Engineer: The target is the ribosomal processing cysteine protease Prp from Mycoplasmatota: MTKATFDYQIPESIRFEIVGHAHFAKKGQDIVCSAISTAVFTTLNLLDNILEKEQYQLNSDEQKGIIQYAIKEPHEIVIKIVDNLYRILAMIAEDYPNNLKLTKKIAQN

The starting antibody Fv, numbered sequentially along its heavy (HC) and light (LC) chains, is: VH: EVQLLESGPGLVKPSQTLSLTCTVSGGSISGSIFSWSWIRQHPGKGLEWIGYISAFGHTNYNPSLKSRVAMSVDTSKNQFSLTLSSVTAADTAVYYCARDYRPMGIIHIWGQGTLVTVSS VL: DIQMTQSPSSLSASVGDRVTIACRASQSIIDHLNWYQQKPGKAPKLLIYAADELQSGVPSRFSGSGSGTDFTLTISSVRPEDFATYFCQQGFVTPITFGQGTKVDIK

Co-folded model of the target and the binder:
Amino acid sequence: MTKATFDYQIPESIRFEIVGHAHFAKKGQDIVCSAISTAVFTTLNLLDNILEKEQYQLNSDEQKGIIQYAIKEPHEIVIKIVDNLYRILAMIAEDYPNNLKLTKKIAQN
Amino acid sequence: EVQLLESGPGLVKPSQTLSLTCTVSGGSISGSIFSWSWIRQHPGKGLEWIGYISAFGHTNYNPSLKSRVAMSVDTSKNQFSLTLSSVTAADTAVYYCARDYRPMGIIHIWGQGTLVTVSS
Amino acid sequence: DIQMTQSPSSLSASVGDRVTIACRASQSIIDHLNWYQQKPGKAPKLLIYAADELQSGVPSRFSGSGSGTDFTLTISSVRPEDFATYFCQQGFVTPITFGQGTKVDIK
């Protein structure tokens, strides 16, 4: 079970985390794992092309299967890119609800 | 705590322009994760989204109203505004301003609403 | 445009009843479905976002489910303060659209 969390609770920032995805390099023929990895890698690569180092923090632990990404003061296009990742993962979770759990958090008022 | 408050005339004559302003307190009109929207509720009908504006002035309007709608934002006054031209009795409604989370269109914080009546 | 259809348009319930409200989208909206409660003379209040995420401060007797086109709001044991009108709303594409509402009355 992979868990993906998209967190908008902190003002002026976006965070997302993918947990339980232990082998970005590959580990067998899990189609769902490959689809998740492709979506995440495509997104990270695109963000790397757009964001300056000072705008984000990326923490990853390949052995534990953790990716944590935080963006400070994202521009409009960055929000669309992160939302696109969310939408792709939501489509995967709809078809494979036992393989991917997706969560979105917004602030109280 | 963020709060939104609609202001403007409660009575507008047919063919005139309806103008409303939303004042934001407890927070600023800033950042790109939010959009600032207008929604209306007709008597005996449900909710109708009018459109939104970003802190940077980027707009998106309901196609059913697009020819008559304009929105603006004034970040120095912490306000955003709606105009609706050529009104008829069909535009009588309670008008809400709101702050949305742009992703997933989540209408998070609503103003209290203001009734606008279009009548001779 | 995505049309949102709620059923029923109204219902009567006794305190303690389980209440379910359905919402159907005319095309897939994935999980981009939000639920609102509106009491007379008040603005709508966000209850549930992203189909099943309970907004902070909303009682746990409220829950949402569904994905794609078919969604449900459930009140596990209705209380006197839950008699209100409920709206679903899709946030997948503009224009943003709402269901017509479901009025929940006391029996």

Analyst: All structures and binding effects discussed here are computed, not measured.

Engineer: Does LC D31L leave binding intact?

Analyst: No, it impairs predicted binding. LC Asp31, in CDR-L1, lies against target Tyr86 and hydrogen-bonds to it. Leucine cannot make that bond and meets target Ala90 instead, apparently a poor exchange. The starting design remains the running best.

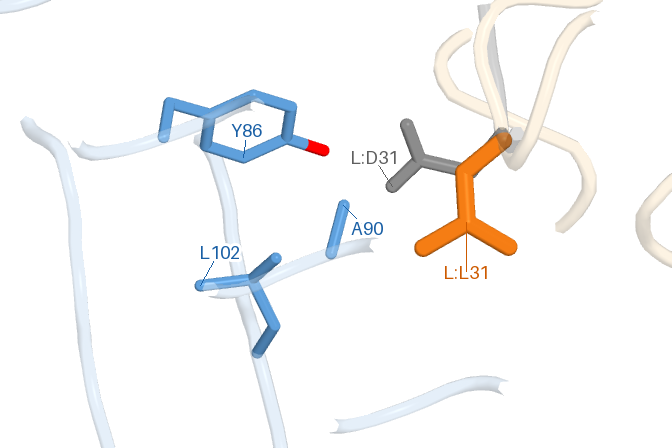
LC D31L with target Tyr86, Ala90 and Leu102, showing the old side chain in gray, the new in orange and the target's residues in blue. Here and below, any dashes link polar atoms that lie close in one sampled model; some don't hold up in repeat predictions, and the text doesn't count them.

Engineer: How does HC S30G/HC S32R/LC F92Y alter recognition of the target?

Analyst: Predicted recognition improves, and this becomes the running best. In CDR-H1, Gly30 gives up a faint contact with target Glu12, while Arg32 trades serine's bond to the target Pro74 backbone for packing against Glu73. LC Tyr92 holds target Arg87 as phenylalanine does, by packing and a backbone hydrogen bond. HC Phe56 also gains contact with target His75 and Glu76. No single change can take the credit.

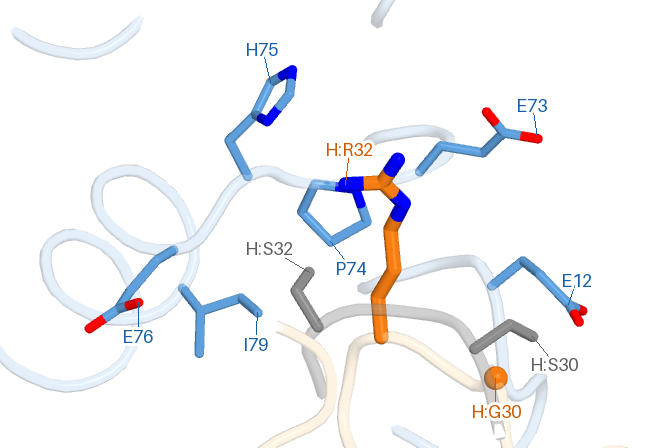
HC S30G/HC S32R with target Glu12, Glu73 and Pro74.

Engineer: Would LC H32L/LC Y92W bind better or worse than the running best?

Analyst: Neither; the prediction is about the same, so the pair is not kept. LC Leu32 retains histidine's contact with target Tyr86 and adds Arg87, while LC Trp92 extends to target Met91. However, HC Met104 leaves target Tyr86 and LC Glu53 loses its bond to the target Lys104 backbone, which may offset the extra packing.

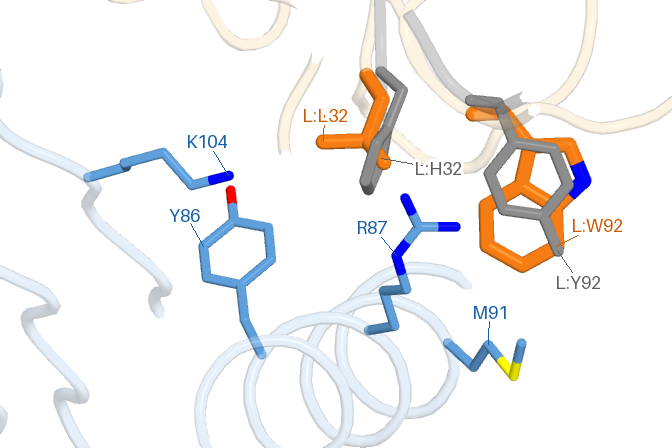
LC H32L/LC Y92W with target Tyr86, Arg87 and Met91.

Engineer: What is the net effect of HC H108L?

Analyst: A net loss in predicted binding. HC His108, in CDR-H3, rests on target Ile106 and Ala107 and bonds to the latter's backbone. Leucine only grazes Ala107, and LC Tyr49 loses its bond to the target Ile106 backbone. The hold on the target's C-terminal tail seems to loosen.

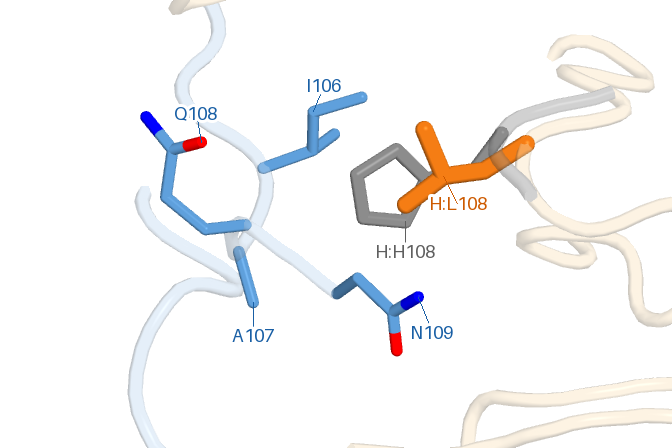
HC H108L with target Ile106, Ala107 and Gln108.

Engineer: Tell me plainly whether LC D31S helps or harms.

Analyst: It harms predicted binding badly. Serine only brushes target Tyr86 and Ala90, without aspartate's hydrogen bond, and HC Met104 also comes off Tyr86. Polarity alone appears insufficient: the position probably needs the carboxylate's reach or charge to engage the tyrosine.

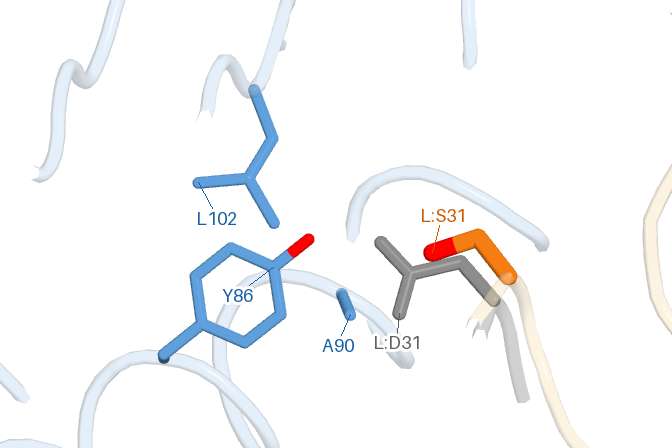
LC D31S with target Tyr86 and Ala90.

Engineer: Does binding survive HC R32T/HC H58T/HC P103V?

Analyst: Yes, it is predicted to be essentially untouched, and the running best stands. HC Thr32 exchanges arginine's contact with target Glu73 for hydrogen bonds to Glu12 and Pro74 and packing against His75, Glu76 and Ile79. HC Thr58, like histidine, hardly reaches target Glu76, and HC Val103 keeps proline's contacts with target Tyr8 and Asp83. The contacts do not explain why the additions bring no gain.

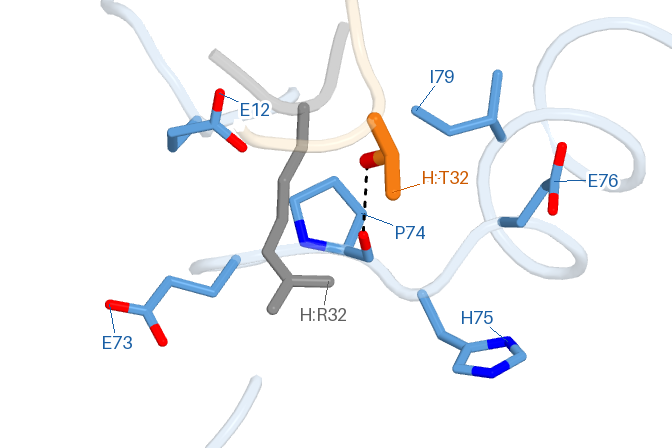
HC R32T with target Glu12, Glu73, Pro74, His75, Glu76 and Ile79.

Engineer: What happens to recognition with HC R32K/HC Y101F/LC S56G?

Analyst: It worsens greatly in the prediction. HC Lys32 leaves target Glu73, bonding through its backbone to target Glu12. HC Phe101 still contacts target Tyr8 and Ile106 but lacks the hydroxyl that bonds to the Ala107 backbone. LC Gly56 replaces serine's packing and side-chain bond at target Gln108 with a backbone bond. Removing both hydroxyls from the tail's binding site plausibly hurts, though this step isolates neither.

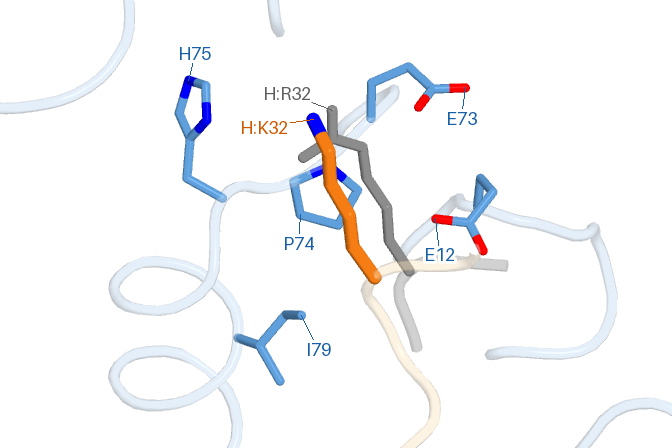
HC R32K with target Glu12 and Glu73.

Engineer: Is HC I33L/HC Y101L/HC H108T better or worse than the running best?

Analyst: It is expected to bind worse. HC Leu33 keeps isoleucine's contacts and adds target Ile79. HC Leu101 still meets target Tyr8 and Ile106, while HC Thr108 only skims Ile106, and neither retains its predecessor's bond to the target Ala107 backbone. Extra nonpolar contact elsewhere apparently does not repay the losses along the tail.

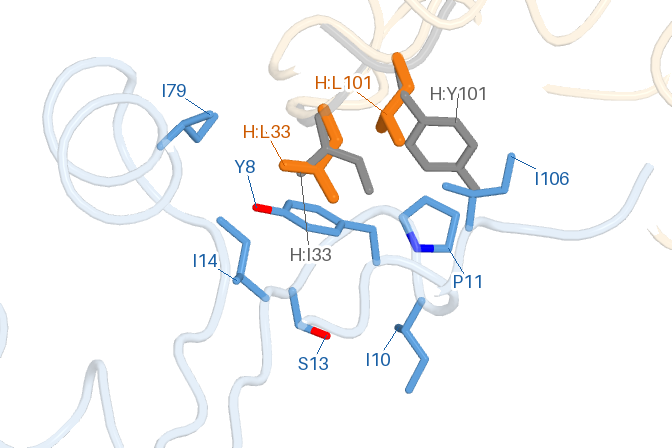
HC I33L/HC Y101L with target Tyr8, Ile14, Ile79 and Ile106.

Engineer: On balance, what does HC Y101F/LC Y49F do?

Analyst: It gives a net loss in computed binding. Both rings still touch target Ile106, but HC Phe101 loses the bond to the target Ala107 backbone, and the framework residue LC Phe49 loses those to the target Lys104 and Ile106 backbones. The tyrosine hydroxyls probably pin the target's main chain, though their separate shares are unknown.

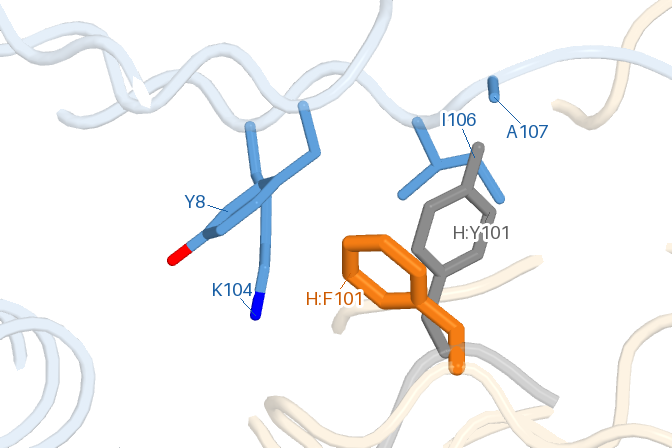
HC Y101F with target Tyr8, Ile106 and Ala107.

Engineer: Does HC I109H help or harm?

Analyst: It harms modelled binding. HC Ile109 sits against the target's terminal Asn109, whereas histidine bonds to the target Gln108 backbone. HC Glu1 and Val2 also lose hold of target Asn109, suggesting that the new bond comes at the cost of displacing the tail's tip.

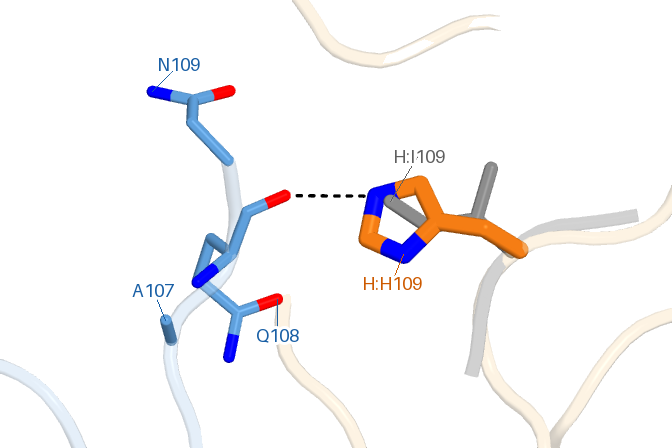
HC I109H with target Gln108 and Asn109.

Engineer: Does LC D31L leave binding intact on the current running best?

Analyst: No, predicted binding is impaired again. Leucine gives up the bond and packing with target Tyr86 and scarcely reaches Ala90. The same result in both backgrounds supports a specific role for the aspartate.

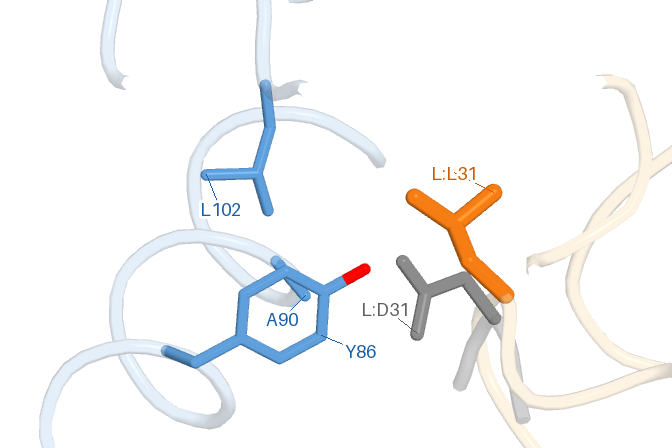
LC D31L with target Tyr86, Ala90 and Leu102.

Engineer: How does LC Q55W affect recognition?

Analyst: Predicted recognition worsens. LC Gln55, in CDR-L2, touches target Ile106 and bonds to the Ala107 backbone. Tryptophan lies against both without that bond, while HC His108 loses target Ile106 and HC Glu1 and Val2 lose target Asn109. The bulky ring may push the tail out of place.

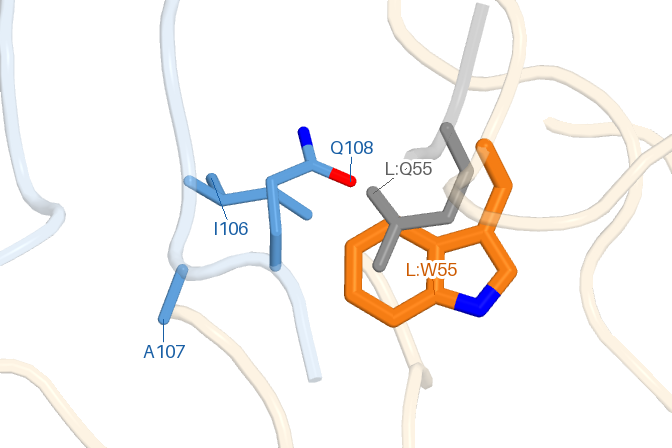
LC Q55W with target Ile106 and Ala107.

Engineer: Would HC I33F/LC S56N bind better or worse?

Analyst: Worse than the running best, by prediction. HC Phe33 keeps target Tyr8 and Ile14, loses Pro11, and spreads onto Glu12, Ser13, Pro74 and Ile79. LC Asn56 touches target Gln108 without serine's hydrogen bond, and HC Glu1 leaves target Asn109. Losses at the tail may outweigh the broader packing, but either change could be responsible.

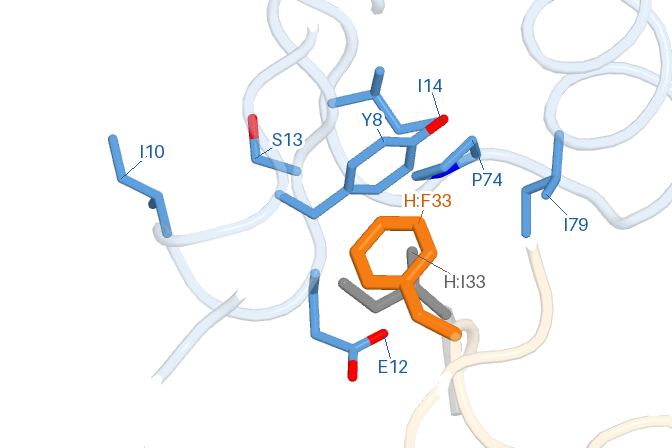
HC I33F with target Tyr8, Ile14, Pro74 and Ile79.

Engineer: What is the net effect of LC Q55L?

Analyst: A net gain in predicted binding, making this the running best. Leucine keeps glutamine's contact with target Ile106 but drops the bond to the Ala107 backbone, and HC His108 loses its bond there too. The contacts alone do not explain the gain. Perhaps a nonpolar side chain suits target Ile106, provided it is smaller than tryptophan. It also appears that not every bond to Ala107 is essential.

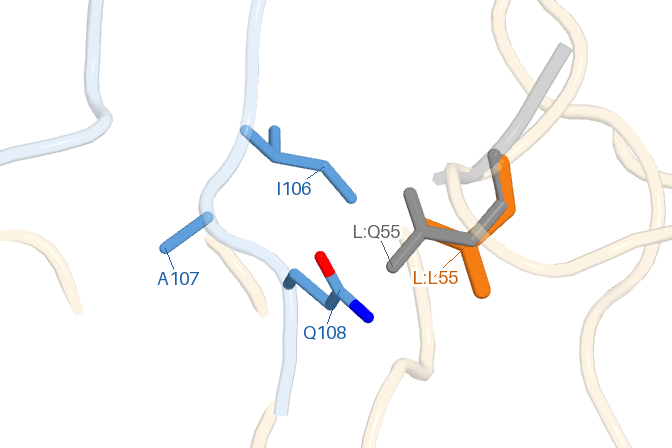
LC Q55L with target Ile106 and Ala107.

Engineer: Plainly, is HC P103L a help or a harm?

Analyst: Neither, really, in the prediction, so proline stays. HC Pro103, in CDR-H3, contacts target Tyr8 and Asp83. Leucine shifts to target Ile79 and Lys80 and bonds through its backbone to Arg87. Together with the earlier valine variant, this suggests tolerance for different nonpolar side chains.

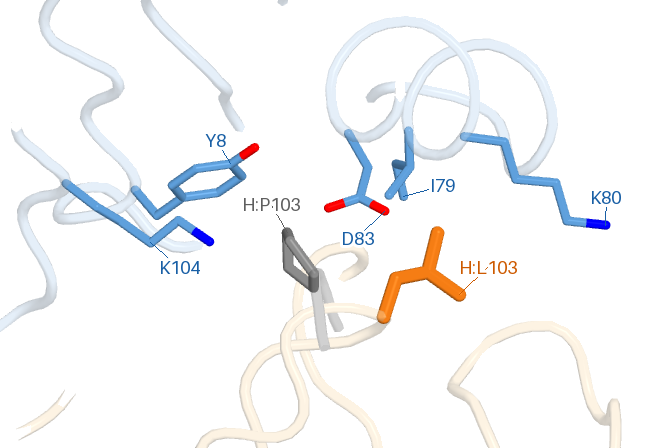
HC P103L with target Tyr8, Ile79, Lys80 and Asp83.

Engineer: Does LC I30H preserve binding?

Analyst: Yes, computed binding is essentially unchanged, and the change is not carried forward. LC Ile30 lies along the target helix at Arg87, Ala90 and Met91. Histidine gives up Arg87 and hydrogen-bonds to target Glu94, but LC Ser67 and Gly68 lose that same glutamate. It looks like an even trade.

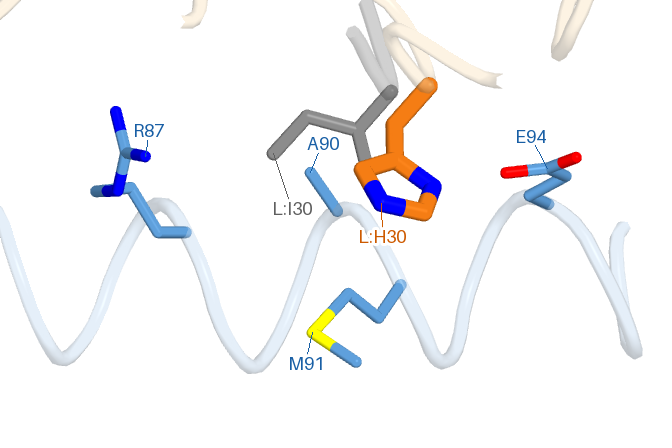
LC I30H with target Arg87, Ala90, Met91 and Glu94.

Engineer: How does HC G57L/LC H32E alter recognition?

Analyst: Predicted recognition improves, and the pair joins the running best. LC Glu32 exchanges histidine's contact with target Tyr86 for packing and a salt bridge with Arg87, which may outweigh repulsion from nearby target Asp83. HC position 57 makes no lasting target contact as either glycine or leucine, but neighbouring HC His58 gains a hydrogen bond to target Glu76. The salt bridge is a plausible cause, although an indirect effect of the leucine remains possible.

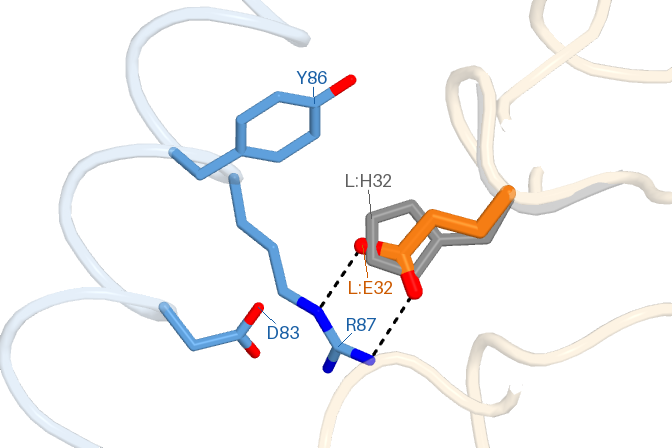
LC H32E with target Asp83, Tyr86 and Arg87.

Engineer: Which design is best overall?

Analyst: The one carrying HC S30G/HC S32R/HC G57L and LC H32E/LC Q55L/LC F92Y. It is predicted to bind far better than the start, with a confidently modelled interface: VH: EVQLLESGPGLVKPSQTLSLTCTVSGGSIGGRIFSWSWIRQHPGKGLEWIGYISAFLHTNYNPSLKSRVAMSVDTSKNQFSLTLSSVTAADTAVYYCARDYRPMGIIHIWGQGTLVTVSS VL: DIQMTQSPSSLSASVGDRVTIACRASQSIIDELNWYQQKPGKAPKLLIYAADELLSGVPSRFSGSGSGTDFTLTISSVRPEDFATYFCQQGYVTPITFGQGTKVDIK

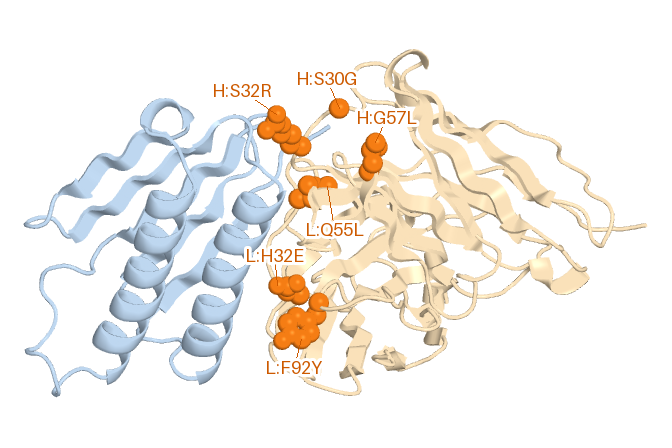
The whole final complex, with the target pale blue, the binder pale orange and side chains that differ from the start as orange spheres.

Engineer: What does this target want from a binder?

Analyst: Along the target's C-terminal stretch, from Lys104 to Asn109, the predictions favor hydroxyl groups combined with moderate nonpolar packing. HC Tyr101 and LC Tyr49 bond to the target backbone, and LC Ser56 to target Gln108, though all three are judged only from combined changes. Single changes support LC Leu55 against target Ile106, HC Ile109 against target Asn109, and histidine over leucine at HC 108.

On the target helix, they favor LC Asp31 for target Tyr86. Target Arg87 takes an aromatic residue at LC 92 and, probably, a glutamate at LC 32. There seems to be more freedom at LC 30 and HC 103.

They argue against leucine or serine at LC 31, tryptophan at LC 55, histidine at HC 109, and stripping the hydroxyls that face the tail. Extra contacts around CDR-H1 do not rescue predicted binding in the variants that give up those bonds.